# Designing a nanobody against the toxin HicA

The surface covered here lies on HicA, a toxin from Nostocales. It brings together two helices, their neighbouring loops and a short strand near the C-terminus, mixing aliphatic side chains with polar and charged ones. The binder is a 121-residue nanobody.

Target sequence: MSQPDPILAKILAGTSDTAIPFAQLWQLLNRLGFDEQIRGGNYIFTKKDIPEILNLQHKKGKAKAYQVKLVRAAILKYQIGIKNESSL

Starting nanobody: QVQLVESGGGLVQAGGSLRLSCAASGRTLSDSPFGWFRQAPGKEREFVAVVAASGGSTDYAHSVKGRFTISRDNAKNTVYLQMNSLKPEDTAVYYCAVVVLGGSGEYTMYWGQGTQVTVSS

Folding the sequences together gives this model.
């Protein structure tokens, strides 16, 4: 079995929201199947069947804390990369 | 195995308050984020609130921001949802959920059975 995704673990834990390297957040969103479009300093992520659009920017190579919170909320809301417990 | 038991639901008048509790058992979940979701009759289950494992990082659905507060007590393995200024549109079954790293290395979401909240006008 593959090892757990370390950036997903950091995001779900919420202990480092101000310290997530933007490149790692960007790579996570790609691994989760988001489509990316770059407009100047904005990174726009969309995913089929998900109405929210994630518009991300970085400061000194790090994601902004509110953007990490938005990504965590989207992951949980739509259960992206997270398996639900099957019926009993 | 993880089990979640919600409590604290009930009937309340508009403008009132309720506090929901979600007691987790099976193992210590201090490293796991918790969330609250709700499902009103005839609607899809919707996100309400999330608290990170640290307890300091929270987020809320726009419809409840400013009125609801999620918190956790890791010593009691329990998560709370304080609901203030309740409105009839808050009427729903409220579900607690937790995300846990499984033995196969995958994250799995476990759900409680739900607790009914009914807000009368």
């Amino acid at each position: 079995m593959s090892q757990p995704d370390p950036i997903l673990a950091k995001i779900l834990a919420g202990t480092s929201d101000t310290a997530i390297p933007f490149a790692q957040l960007w790579q996570l969103l790609n691994r989760l199947g988001f489509d990316e479009q770059i407009r100047g300093g904005n990174y726009i992520f969309t995913k089929k069947d998900i109405p929210e659009i994630l518009n991300l920017q970085h400061k000194k190579g790090k994601a902004k804390a509110y953007q990490v919170k938005l990504v965590r909320a989207a992951i949980l809301k739509y259960q992206i990369g997270i398996k639900n417990e099957s019926s009993l | 195995q993880v089990q979640l038991v919600e409590s604290g639901g009930g009937l309340v008048q508009a403008g009132g308050s309720l506090r929901l509790s979600c007691a987790a058992s099976g193992r210590t979940l201090s490293d796991s984020p918790f969330g609250w979701f709700r499902q009103a009759p005839g609607k899809e289950r919707e996100f309400v609130a999330v608290v990170a494992a640290s307890g300091g990082s929270t987020d809320y659905a726009h419809s409840v921001k400013g009125r609801f507060t999620i918190s956790r007590d890791n010593a009691k393995n329990t998560v709370y949802l304080q609901m203030n200024s309740l409105k009839p549109e808050d009427t729903a079954v409220y579900y607690c959920a937790v995300v846990v790293l499984g033995g196969s290395g995958e994250y799995t979401m476990y759900w409680g059975q739900g607790t009914q909240v009914t807000v009368s006008s």

All structures and binding effects described here are inferred by computation, not observed. Residues are numbered sequentially along each chain, not by an antibody scheme. Substitutions are always in the nanobody, and each mutant is compared with the baseline, the best design so far. The first baseline, the starting nanobody, has no reliably modelled position on the target.

## 1. S57T

We begin with S57T in CDR2, and predicted binding holds about level. Threonine keeps the hydroxyl of serine and adds a methyl group. Neither design docks convincingly, so there are no contacts to compare, and the baseline stays.

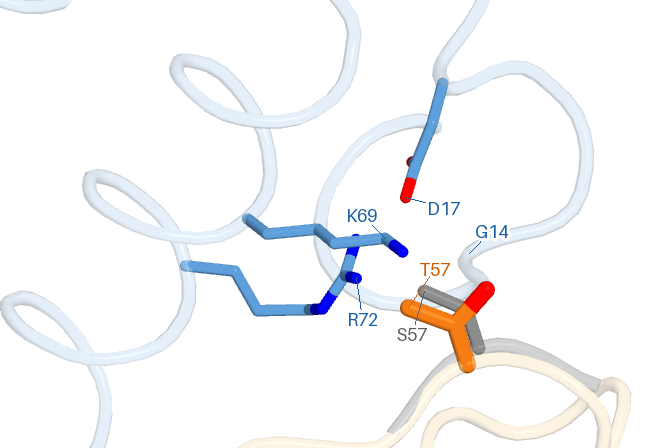
S57T near target Gly14, Asp17, Lys69 and Arg72, with the old side chain gray, the new one orange and target residues blue, as in all the close-ups. Only one of the repeated predictions is pictured each time, with dashes for its possible hydrogen bonds; the text counts only contacts that most of the models share.

## 2. L101Y and Y107D

Should L101Y and Y107D be made, recognition of the target is expected to deteriorate. CDR3 gains a ring at one position and trades a ring for a negative charge at the other. With no dependable pose, contacts cannot explain the decline, and the pair is dropped.

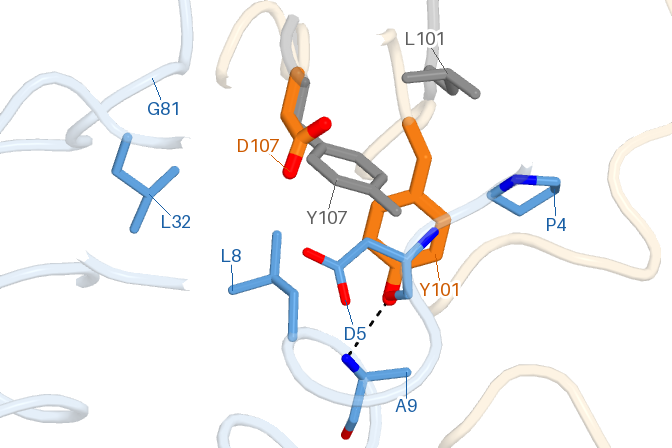
L101Y and Y107D near target Pro4, Asp5 and Leu8, with the old binder overlaid on the new pose.

## 3. Y107Q and M109D

According to the prediction, Y107Q with M109D makes the binder worse at holding the target. Two largely hydrophobic CDR3 side chains become polar, which may remove useful packing surface, though the docking remains uncertain. Neither is kept.

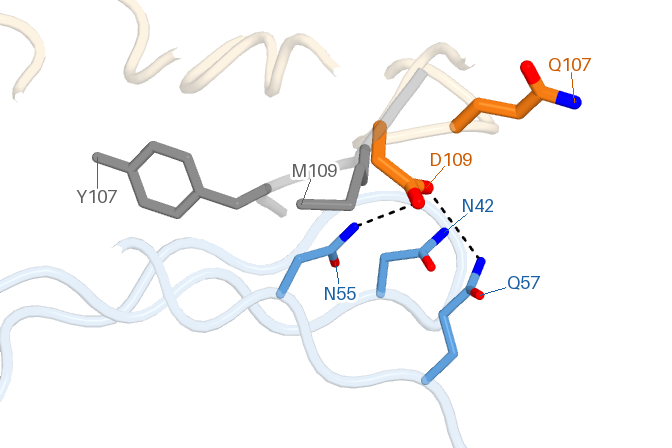
Y107Q and M109D near target Asn42, Asn55 and Gln57, with the old binder overlaid on the new pose.

## 4. S104R and Y110F

As a variant of the baseline, the S104R and Y110F mutant is predicted to be about equally effective. Adding a positive charge and removing a hydroxyl in CDR3 leaves the placement unresolved, so we keep the baseline.

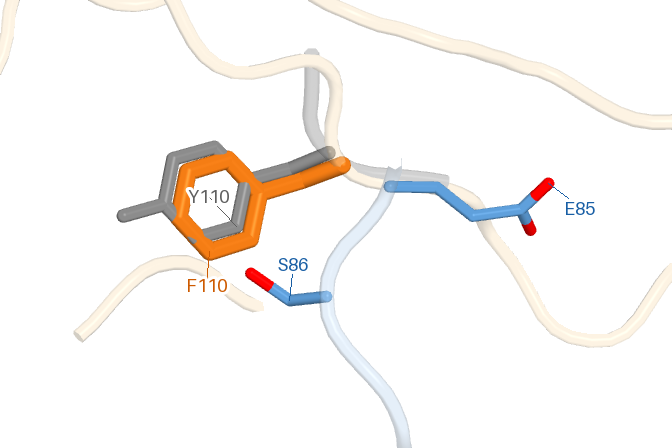
Y110F beside target Glu85 and Ser86.

## 5. S57V and Y107G

By the model's reckoning, the mutant with S57V and Y107G is a weaker binder than the baseline, and it is discarded. Again no contacts can be trusted. Every weaker mutant so far lacks the nanobody's Tyr107, which suggests that the ring matters, although it is never replaced alone.

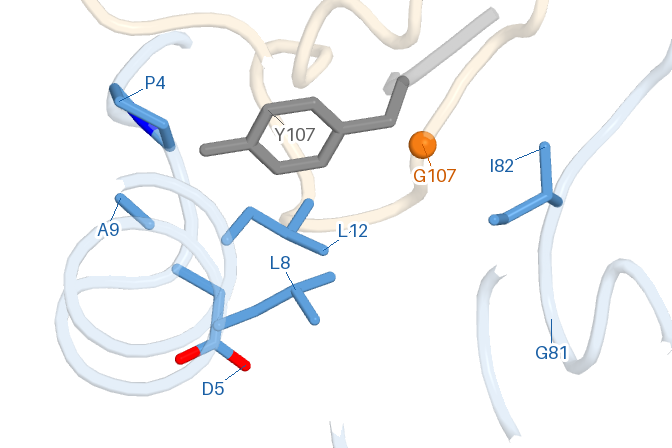
Y107G near target Pro4, Leu8, Leu12 and Ile82.

## 6. T108I and M109I

Next come T108I and M109I in CDR3, and predicted binding improves. A credible complex now emerges. Ile108 packs against target Glu85, while Ile109 rests on target Gln79, Ile82 and Asn84 and forms backbone-to-backbone hydrogen bonds with Lys83 and Glu85.

Isoleucine is β-branched and favors an extended backbone, so the pair may help CDR3 line up with the target's strand. Their contributions cannot be separated, and both enter the new baseline.

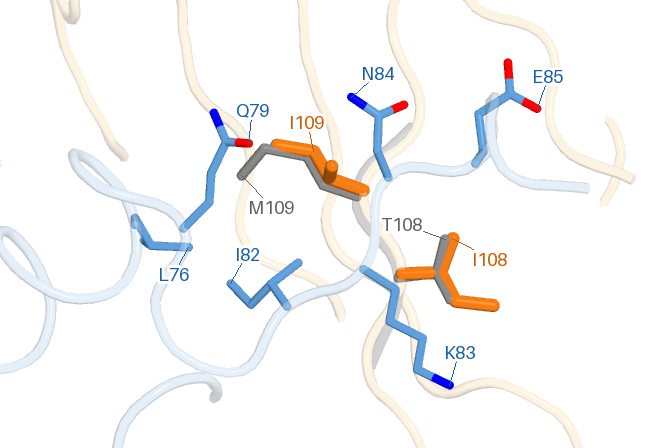
T108I and M109I with target Gln79 and Ile82 through Glu85.

## 7. S54D

With S54D in CDR2, modelled recognition deteriorates. The baseline's Ser54 makes a backbone-to-backbone hydrogen bond with target Ala13 and also bonds to the backbone of Gly14. The mutant loses the well-defined pose, perhaps because a larger, charged group fits poorly so close to the target's main chain. Serine stays.

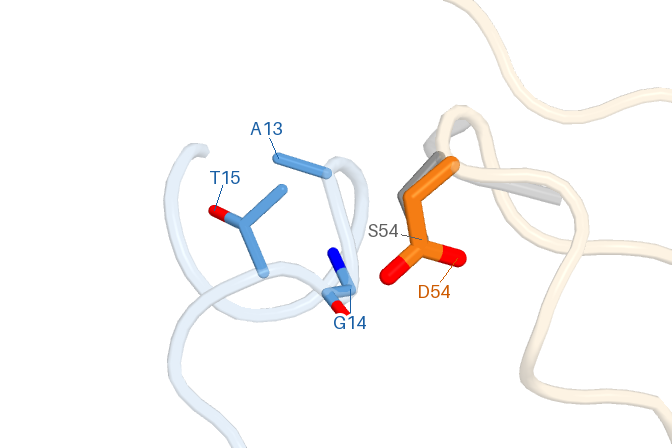
S54D overlaid on the earlier pose, near target Ala13, Gly14 and Thr15.

## 8. G105N and E106R

The prediction has G105N with E106R weakening the binder's hold. In the baseline's CDR3, Gly105 grazes target Ser2, Gln3 and Pro4, and Glu106 lies against target Lys83. Arginine could repel that lysine, and asparagine could restrict a loop shape that glycine allows. The mutant cannot be placed reliably and is set aside.

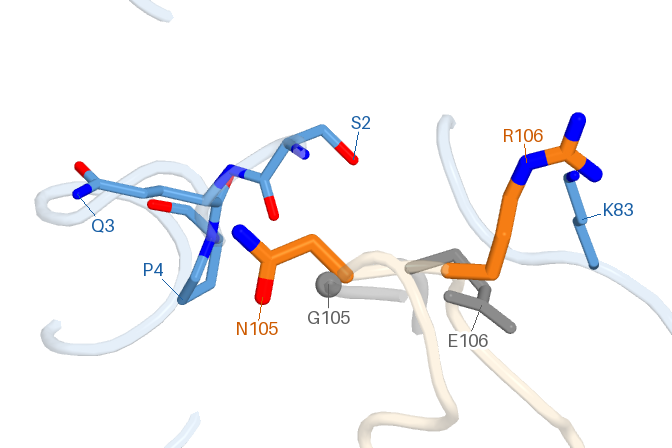
G105N and E106R overlaid on the earlier pose, near target Ser2, Gln3, Pro4 and Lys83.

## 9. E106D

The E106D mutant is predicted to be about as effective as the baseline. The shorter acid still packs against target Lys83 and adds a salt bridge to it. Ion pairs at a protein surface often gain little because they compete with water, which may be the case here. Glu106 is retained.

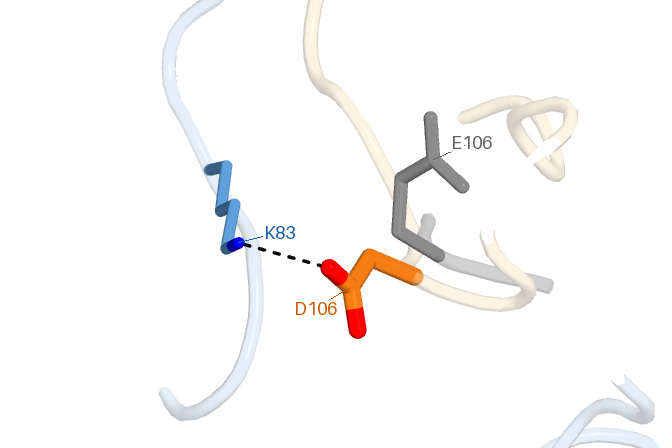
E106D beside target Lys83.

## 10. S54D and S57T

By the model's reckoning, combining S54D and S57T gives a weaker binder. The baseline hydrogen-bonds through Ser54 to target Ala13 and Gly14, and through Ser57 to target Arg72, whereas the mutant has no settled pose. S54D alone is already unfavorable, and threonine evidently does not rescue it. Both are dropped.

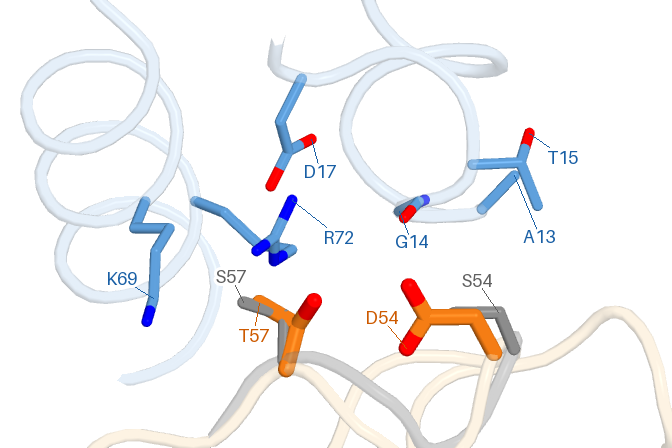
S54D and S57T overlaid on the earlier pose, near target Ala13, Gly14 and Arg72.

## 11. V99L and G105I

For V99L with G105I in CDR3, predicted binding worsens sharply. Val99 packs against target Leu76 and Ile82, and Gly105 skims the target's N-terminal loop. Extra bulk at either position might crowd the interface, but the mutant's docking is too uncertain to say which. The baseline stands.

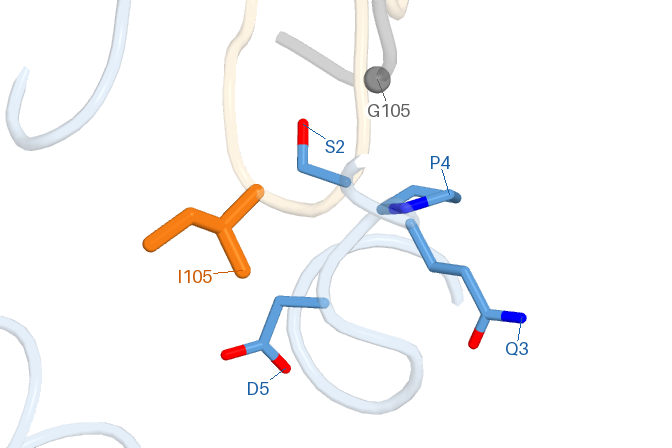
G105I overlaid on the earlier pose, near target Ser2 through Asp5.

## 12. S54Y

Should S54Y be made, recognition is expected to deteriorate greatly. A large ring replaces the serine bonded to target Ala13 and Gly14, and no convincing pose remains. Since aspartate also fares poorly, limited room is a likelier common cause than charge alone. Ser54 stays.

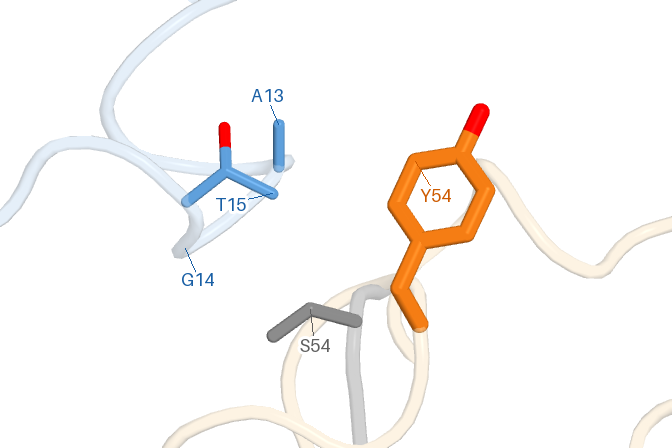
S54Y overlaid on the earlier pose, near target Ala13, Gly14 and Thr15.

## 13. S54D and V99M

According to the prediction, S54D with V99M makes the binder far worse at holding the target. Neither the Ser54 hydrogen bonds nor the packing of Val99 on target Leu76 and Ile82 has a reliable counterpart in the mutant. The decline exceeds that of S54D alone, suggesting that the longer methionine adds a cost. Neither is kept.

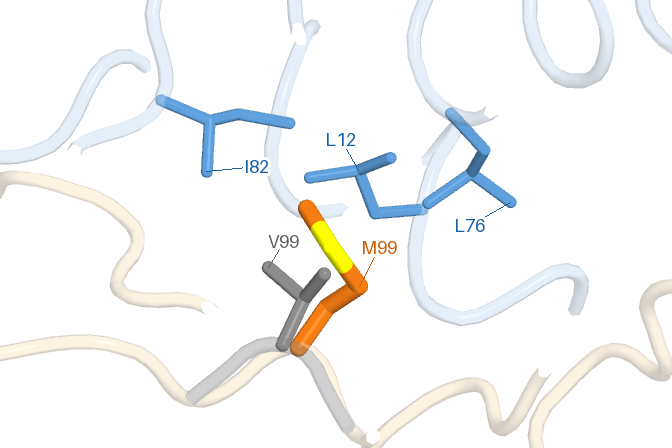
V99M near target Leu12, Leu76 and Ile82.

## 14. A52L

As a variant of the baseline, A52L in CDR2 is predicted to be a much stronger binder. Both alanine and leucine pack against target Arg72, but leucine offers more nonpolar surface, plausibly suiting the hydrocarbon stem of arginine.

Meanwhile, the nanobody's Ala53 loses its packing on target Ala13, Ser54 its backbone bond to Ala13, and Ser57 its hydrogen bond to Arg72. Those contacts appear dispensable here, and the contacts alone do not explain so large a gain. A52L joins the baseline.

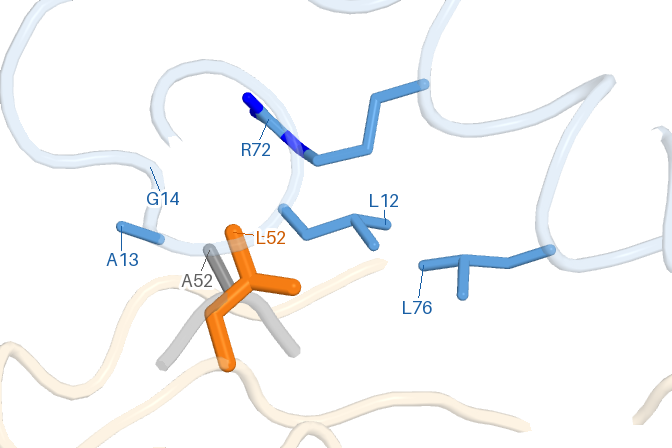
A52L with target Leu12, Arg72 and Leu76.

## 15. P33V

By the model's reckoning, P33V in CDR1 gives a much weaker binder. Pro33 only brushes target Leu12, while Val33 packs on target Pro4 in a different binding pose. Removing proline frees the backbone, which may contribute to the shift. The baseline is unchanged.

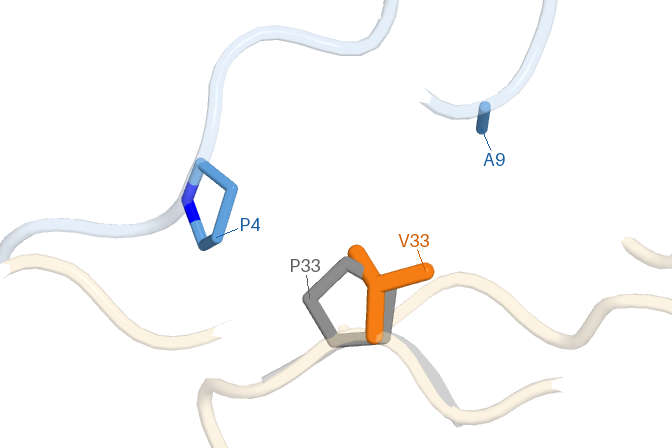
P33V near target Pro4 and Ala9, with the old binder overlaid on the new pose.

## 16. Y107E and I109S

With Y107E and I109S, predicted binding worsens greatly. The baseline's Tyr107 covers target Pro4, Leu8, Leu12 and Ile82 and pairs its backbone with Lys83. Ile109 packs on target Gln79, Ile82 and Asn84 and pairs with Lys83 and Glu85.

Glutamate is a poor match for the hydrophobic patch, and serine offers little packing surface, which may explain why the pose dissolves. Both are discarded.

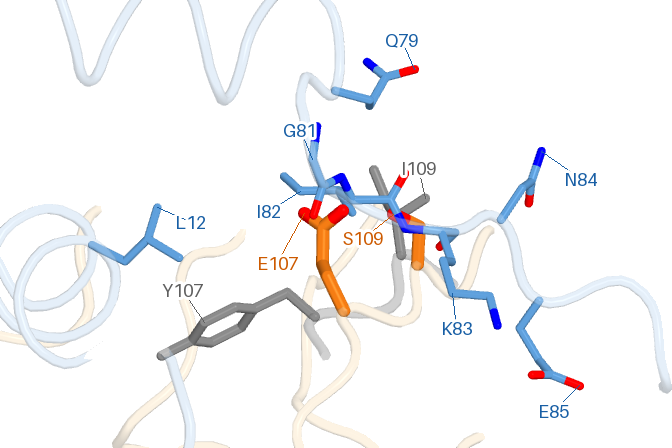
Y107E and I109S overlaid on the earlier pose, near target Leu12, Gln79 and Ile82 through Glu85.

## 17. P33V and S57F

Should P33V and S57F be made together, recognition is expected to improve. Position 33 trades its light touch on target Leu12 for packing on Leu76. Ser57 has no persistent contact in this baseline, whereas Phe57 packs against target Lys69 and Arg72, whose long, positively charged side chains suit an aromatic face.

P33V alone does badly on the same baseline, so phenylalanine may secure a pose in which valine fits. S57F is not tested alone, and both are carried forward.

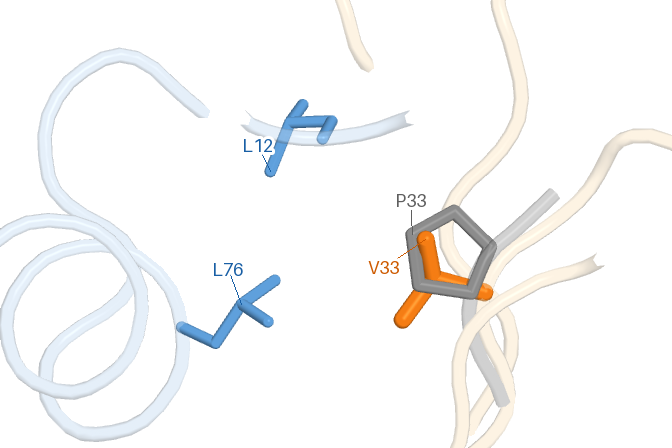
P33V beside target Leu12 and Leu76.

## 18. L29F and I109N

The prediction has L29F with I109N strengthening the binder's hold. Position 29 in CDR1 makes no lasting target contact before or after. Ile109 packs on target Gln79 and Ile82, while Asn109 packs on and hydrogen-bonds to Gln79 and Asn84, keeping the backbone bonds to Lys83 and Glu85. The nanobody's framework Phe37 gains packing on Gln79, and Tyr107 loses contact with Ile82.

An amide matched to two target amides is a plausible benefit, but Phe29 could also help by shaping CDR1. Both enter the baseline.

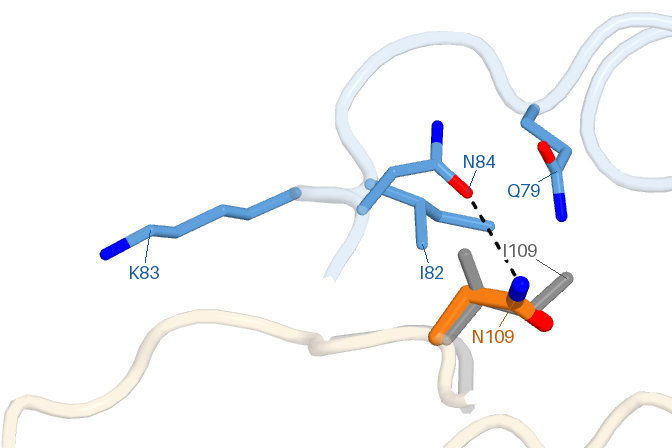
I109N with target Gln79, Ile82, Lys83 and Asn84.

## 19. F57Y and V99L

The mutant with F57Y and V99L is predicted to bind more weakly than the baseline. Tyr57 keeps phenylalanine's packing on target Lys69 and Arg72 but loses Ala73. Leu99 retains valine's contact with target Ile82 and adds Leu12.

Elsewhere, the nanobody's Leu4 meets target Ser87 and Ile108 meets Lys83, but Asn109 loses its hydrogen bond to Asn84. The larger side chains may shift the fit unfavorably despite the new contacts. Neither is kept.

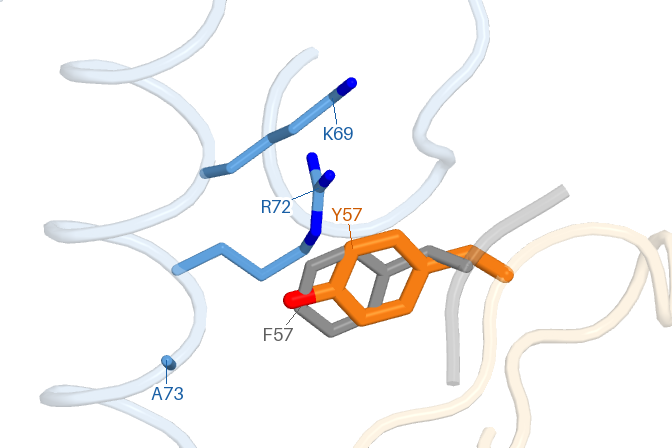
F57Y beside target Lys69, Arg72 and Ala73.

## What the predictions favor against HicA

The best design is mutant 18, which differs from the start by L29F, P33V, A52L, S57F, T108I and M109N. It has a confidently modelled interface and is predicted to bind far better than the starting nanobody.

Final nanobody: QVQLVESGGGLVQAGGSLRLSCAASGRTFSDSVFGWFRQAPGKEREFVAVVLASGGFTDYAHSVKGRFTISRDNAKNTVYLQMNSLKPEDTAVYYCAVVVLGGSGEYINYWGQGTQVTVSS

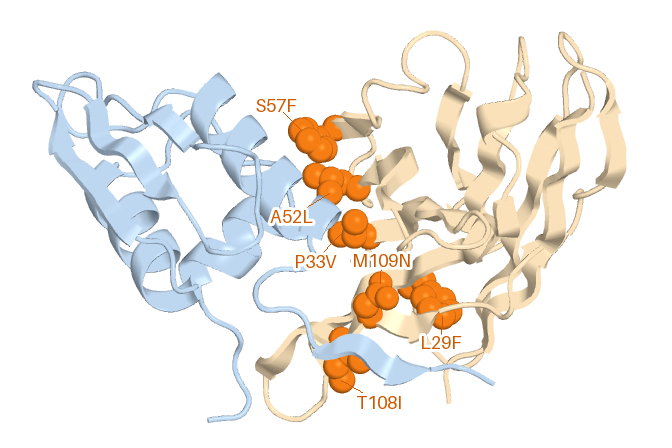
The final complex, with the target pale blue, the binder pale orange and side chains that differ from the start as orange spheres.

Along the target's strand, the predictions favor an extended CDR3, with positions 107 and 109 pairing their backbones with target Lys83 and Glu85. Tyr107 supplies a ring for the hydrophobic patch of target Pro4, Leu8 and Leu12, and Asn109 supplies an amide for target Gln79 and Asn84. Framework Phe37 and Trp111 also pack on Gln79.

On the helices, they favor nonpolar side chains: Leu52 against target Leu12 and Arg72, Phe57 against Lys69, Arg72 and Ala73, and Val33 and Val50 against Leu76. Compact Val99 meets target Ile82.

The predictions argue against aspartate or tyrosine at nanobody position 54, and against Val33 without Phe57. Less certainly, because the evidence comes from paired substitutions, they favor keeping the ring at 107, keeping 99 and 105 small, and avoiding a positive charge at 106 beside target Lys83.